Side-chain swaps in a minibinder against the terminase small subunit

The target was the terminase small subunit.

Target sequence: MKDLNKLRSEFENLSEIAEILNEEKSHFNGDFYNLPFNSCAESFINGAWYAWQEKVKAQVVQQSFEIGRLQDRITELLDERQDLYAQINNDQAVPDTHVVVPKDVAERTIGHIGIAMCHPNNTHDDENIMNDDQQAICKAVEASESGAEG

Starting binder, 92 residues: GSYNVSEKNKKLIIELAKEEGEEELAKLFIEMAEGKKEVSDKEYREIIRLIAKLYYFYDDRLPEEVKELFRKVFGDDIYAYKMGLERFMKLN

Structure prediction before any mutation:
Amino acid sequence: MKDLNKLRSEFENLSEIAEILNEEKSHFNGDFYNLPFNSCAESFINGAWYAWQEKVKAQVVQQSFEIGRLQDRITELLDERQDLYAQINNDQAVPDTHVVVPKDVAERTIGHIGIAMCHPNNTHDDENIMNDDQQAICKAVEASESGAEG
Amino acid sequence: GSYNVSEKNKKLIIELAKEEGEEELAKLFIEMAEGKKEVSDKEYREIIRLIAKLYYFYDDRLPEEVKELFRKVFGDDIYAYKMGLERFMKLN
């Protein structure tokens, strides 16, 4: 429920109510209005005051229903987001045929292979294998830097 | 004055007031209408609120005899109250 003083202030600022209260001597006793010199105006204002309070109660109930609908929608969106994160994580899972190594270790290994390829005792097959391995590691490092993992 | 309220009409008034959670206030109205009890100024205003509410929300379930009783007990006050209530219930 809104603060009673705020509710009453809003009611008294309604143009029709303000006009009556400006024209008639009045007192509010905490529950209803007394207009000692105009019984009809007193009755009218108290009927309007009751209706105003009932309309605000109904508005609060309607707002509560709308808040509930929005909360339900938020929950749905959070669940959907969680499902999407699970899909992203699953798509990025490392296959059984692969391992994950620190990037700095991969980069150093690229360099070490380059040095090893220069050794005079290497066979042609040795150098081909080293070159293939070095290229595969380079490609993996480059893919990691772009965020594309395939 | 004081008025005779039939047992049928008493039961109806109480039944409708009960739907609004105001059963005890309806009993107080009946005692006041029959001249069996004097009510305070505050009680009178609470009663007229209830009866105007019955006029507005339950018009189709109120016999003319009961509506006439309400008019006789409250005079112009029930009419003016009902006008204020209806005016502001229909405004958005």

All structures and binding outcomes reported here came from computational prediction, and none was measured.

Step 1. By prediction, Y81L+N92D was a large loss for binding. In the starting design, Y81 on the binder's fifth helix lay against target S43, N46 and G47, while N92, at the C-terminus, only grazed target K55. The variant could not be placed reliably on the target. Losing the broad tyrosine ring is the likelier cause, although neither swap was tested alone.

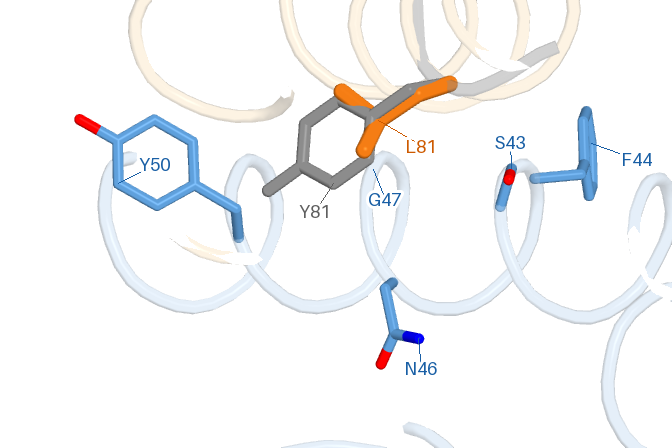
Y81L beside target S43, F44, N46, G47 and Y50, with the old side chain in gray, the new one in orange and the target in blue. Throughout, dashed lines are the polar contacts of just the one model drawn; the description keeps to bonds found in a majority of the models.

Step 2. Predicted affinity with D76T declined from that of the working design, still the starting sequence. D76, in helix 5, had brushed target C40, and threonine made no consistent contact. Binder N92 gained a backbone hydrogen bond to target K55. These contacts did not explain the decline.

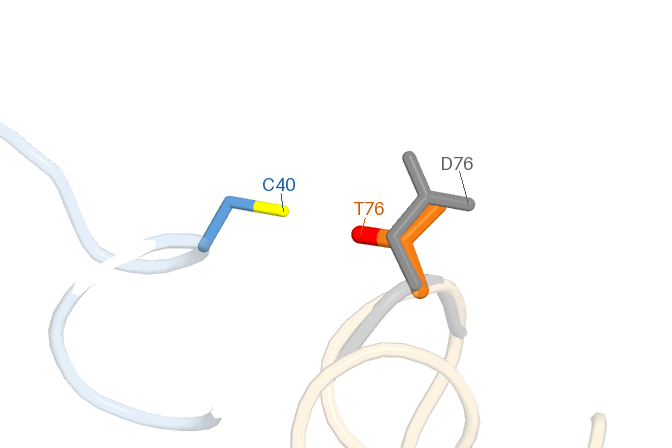
D76T near target C40.

Step 3. F88N was tried, and modelled binding dropped. F88, late in helix 5, had rested on a hydrophobic patch formed by target L14, I17 and A48. Asparagine instead hydrogen-bonded to the backbone of target A48 and touched A51 and W52. Nearby, binder M89 lost target A51 and E54, and binder L91 lost its backbone hydrogen bond to target K55. A polar amide probably compensated poorly for the lost nonpolar surface.

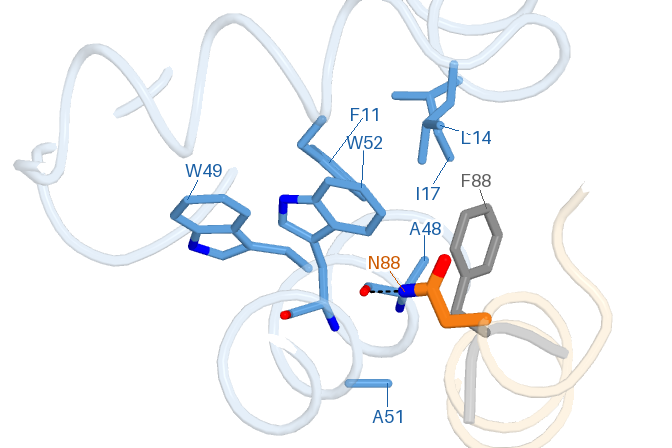
F88N among target L14, I17, A48, A51 and W52.

Step 4. The M89A+N92K variant showed poorer predicted binding. M89, in helix 5, had covered target A51 and E54, but alanine scarcely reached A51. K92 kept no stable contact, and the binder also lost the hydrogen bond from L91 to target K55 and the packing of K42 against target F32. Either reduced bulk at 89 or a new positive charge near target K55 could have contributed.

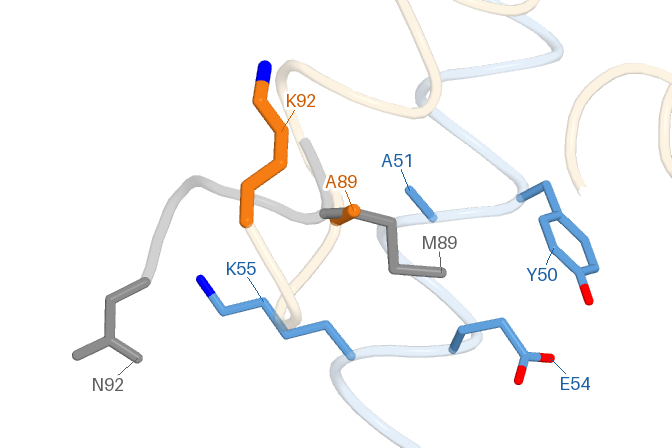
M89A+N92K beside target Y50, A51, E54 and K55.

Step 5. In the calculations, G84K was a severe loss for binding. G84, in the middle of helix 5, sat just within reach of target F44, G47 and A48. With lysine there, no credible bound arrangement emerged. Glycine has no side chain and lets helices approach closely, so a long, charged replacement probably had nowhere to go.

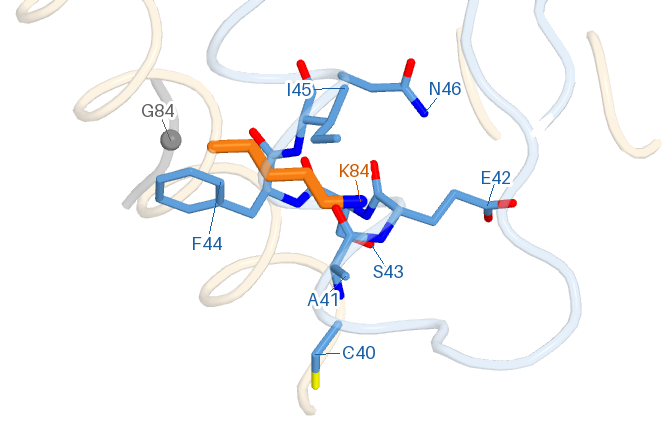
G84K laid onto the earlier design's pose, with target residues C40 through N46.

Step 6. Computed affinity with F88L stayed about level with the working design. Leucine gave up the phenylalanine's contacts with target L14 and I17, kept A48, reached W52 and made a backbone hydrogen bond to K55. Binder R87 gained packing against target F44 and binder L91 took over target L14, while binder M89 lost target E54. The aromatic ring thus appeared dispensable when a nonpolar side chain replaced it. The swap was not kept.

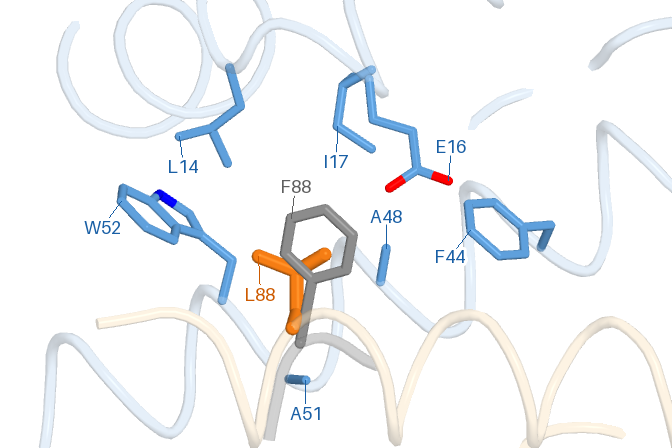
F88L with target L14, I17, F44, A48, A51 and W52.

Step 7. G84V was tried, and predicted binding fell sharply. The glycine's close approach to target F44, G47 and A48 gave way to a complex that could not be modelled with confidence. Valine is uncharged and much smaller than lysine, so the similar outcome pointed to lack of space at this position.

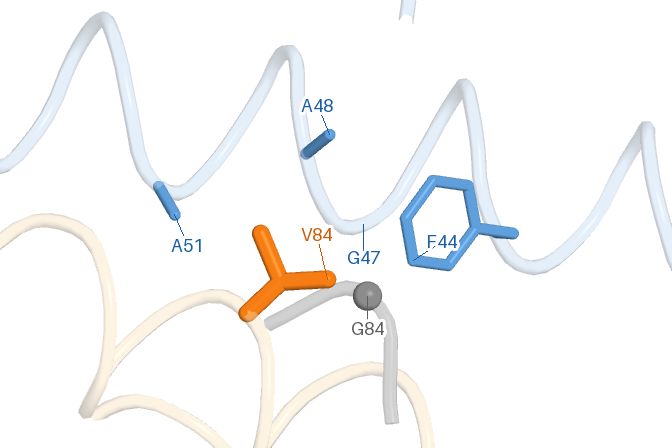
G84V facing target F44, G47, A48 and A51.

Step 8. The D76E+F88V variant showed better predicted binding and became the working design. E76 made no lasting contact, where aspartate had brushed target C40. V88 left target L14 and I17, nestled against A48, A51 and W52, and formed a backbone hydrogen bond to K55. As with leucine at 88, binder R87 gained target F44 and binder L91 gained target L14. Binder K42 lost target F32, and binder M89 lost target E54. A compact hydrophobe may have seated the helix better, but glutamate also favors helices more than aspartate does, and the gain could not be assigned to either swap.

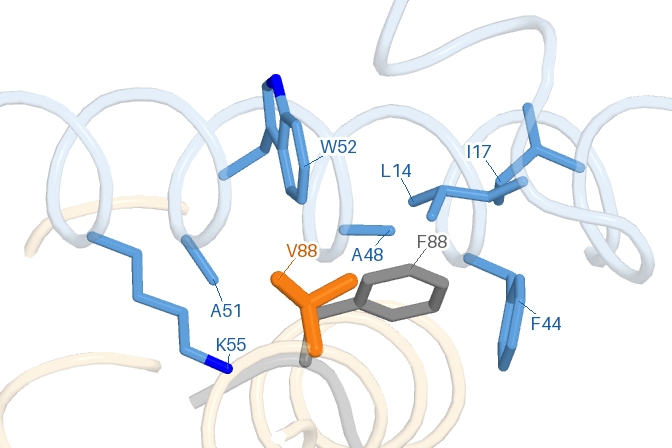
F88V among target L14, I17, F44, A48, A51, W52 and K55.

Step 9. As modelled, R45H+L85V made little difference to binding. R45, in the binder's third helix, had lain against target F32 and formed a salt bridge with target E42. Histidine touched both residues without the salt bridge. In helix 5, L85 had contacted target Y50, whereas valine met G47 and A51. The new packing may have offset what was lost, and the pair was not carried forward.

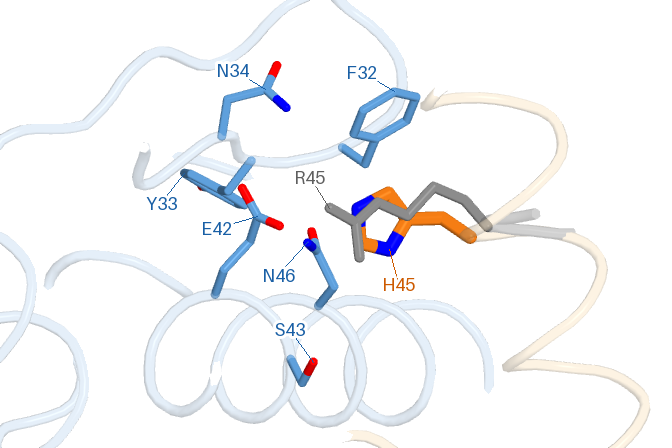
R45H near target F32, Y33, E42 and N46.

Step 10. Predicted affinity with K53R+G84E fell far below that of the working design. K53, in helix 3, had hydrogen-bonded to target Y50, and G84 had faced target F44, G47 and A48. The variant found no dependable placement. Given steps 5 and 7, crowding by glutamate at 84 was the probable cause, which left the effect of the milder lysine-to-arginine swap unknown.

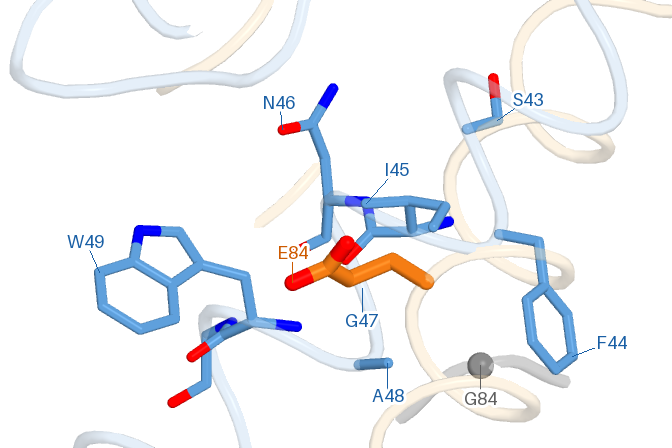
G84E laid onto the earlier design's pose, with target residues S43 through Y50.

Step 11. Y81D+M83R was tried, and computed binding dropped steeply. Y81 had spanned target S43, N46 and G47, and M83, also in helix 5, had packed against target F44. The resulting complex was too uncertain for contacts to be assigned. Both swaps put charges where uncharged side chains had covered the target, and stripping water from those charges would be costly. The result echoed step 1, though Y81 was again not swapped alone.

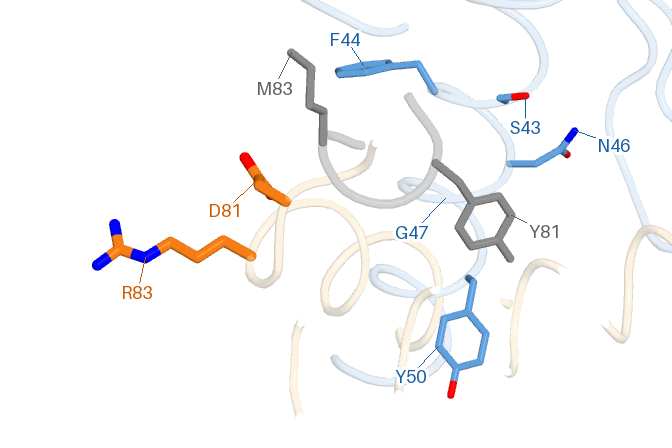
Y81D+M83R laid onto the earlier design's pose, beside target S43, F44, N46, G47 and Y50.

Step 12. The R45M+V88E variant showed weaker predicted binding. M45 touched target F32, E42 and N46 but could not form the arginine's salt bridge. E88 kept target A48 and A51 while losing W52 and the backbone hydrogen bond to K55. Binder L91 lost target L14, binder D77 and A80 both lost target S43, and binder K42 regained target F32. A carboxylate in a hydrophobic patch would be unfavorable, in line with step 3, but the swap at 45 may have shared the blame.

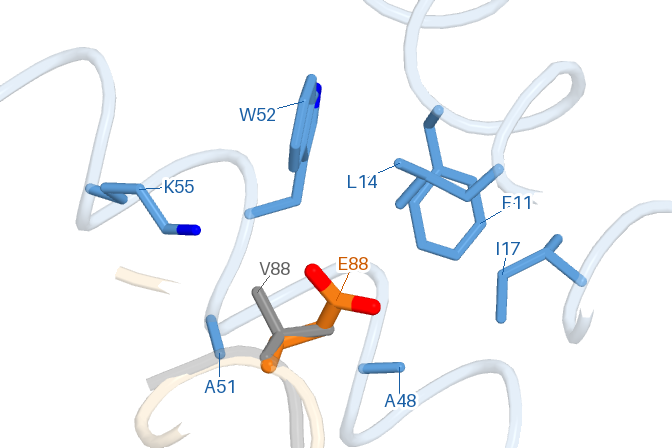
V88E among target L14, I17, A48, A51, W52 and K55.

Step 13. By prediction, R87H was roughly neutral for binding. R87, in helix 5, had formed a salt bridge with target E16 and leaned on target F44. Histidine hydrogen-bonded to E16 and packed against both residues. A polar group able to serve both partners seemed sufficient even without the salt bridge. The working design kept its arginine.

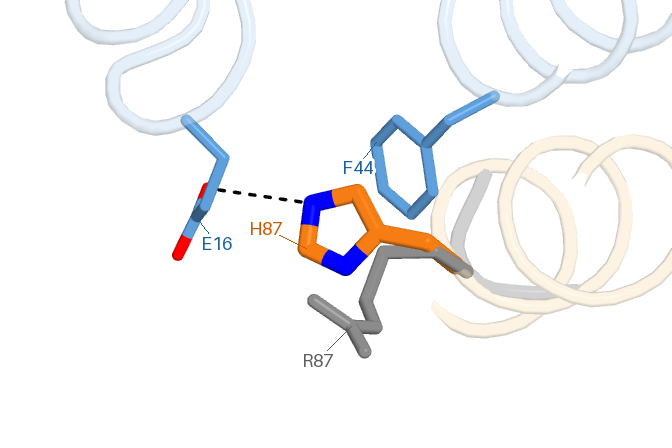
R87H with target E16 and F44.

Step 14. Computed affinity with M89Y improved on the working design, and the swap was kept. Tyrosine packed against target A51, as methionine had, while binder D77 lost a hydrogen bond to target S43 and binder A80 lost its packing there. The contacts did not account for the gain. A broad, rigid ring may simply have covered the small target alanine better.

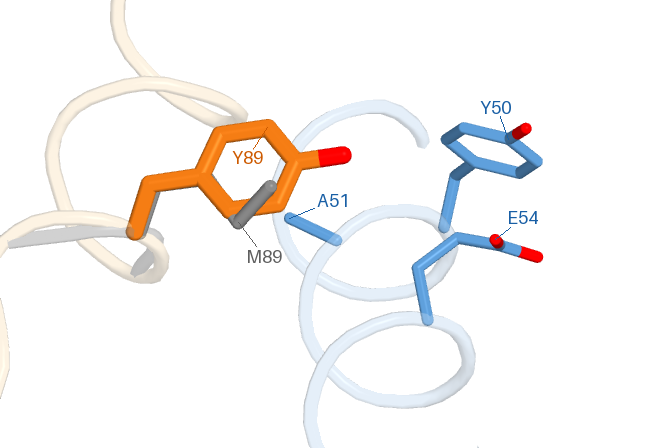
M89Y beside target Y50, A51 and E54.

Step 15. R45V was tried, and modelled binding weakened. Valine still touched target F32 but lost the salt bridge and all contact with target E42. Binder K42 regained F32, which was not enough to compensate. Since histidine had been tolerated in the pair at step 9, the position may favor a polar side chain that reaches E42, without strictly needing the salt bridge. The swap was discarded.

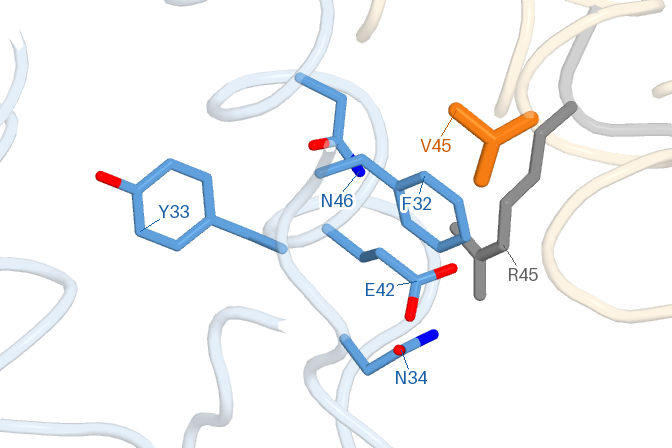
R45V near target F32, Y33, N34, E42 and N46.

The best design was that of step 14, carrying D76E+F88V+M89Y. It was predicted to bind far better than the starting design, with a confidently modelled interface.

Final sequence: GSYNVSEKNKKLIIELAKEEGEEELAKLFIEMAEGKKEVSDKEYREIIRLIAKLYYFYDDRLPEEVKELFRKVFGEDIYAYKMGLERVYKLN

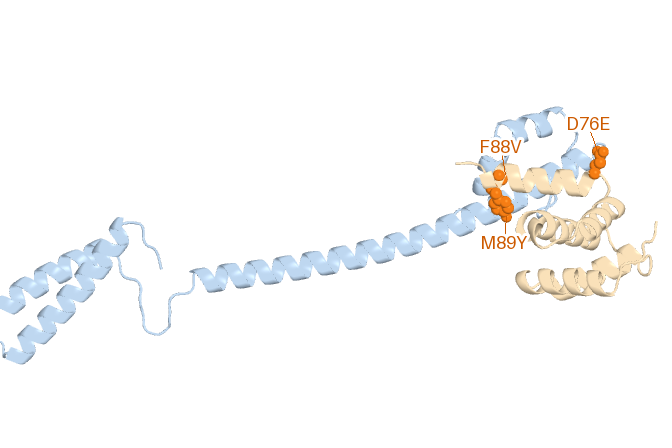
The whole final complex, with the target in pale blue, the binder in pale orange and the side chains that differ from the start as orange spheres.

Overall, the predictions favored binder helix 5 lying close along the target helix that runs from S39 to K55. The clearest preference was for glycine at binder position 84, opposite target F44, G47 and A48. Around it, the best design retained Y81 over target S43, N46 and G47, and M83 against target F44, although both were only swapped in pairs. Further along, the predictions favored a nonpolar residue at 88, valine in the best design, against target A48, A51 and W52, and tyrosine at 89 over target A51. Binder L91 then met target L14 and K55.

Polar contacts flanked this core. The predictions favored arginine at binder 45 for target F32 and E42, and accepted arginine or histidine at 87 for target E16 and F44. Binder K53 and D77 hydrogen-bonded to target Y50 and S39, respectively, but were not tested alone. The predictions argued most strongly against adding a side chain at 84, and also against threonine at 76 and valine at 45. They disfavored polar residues at 88 and, on evidence from paired swaps only, replacing Y81, placing a charge at 83 or trimming 89 to alanine.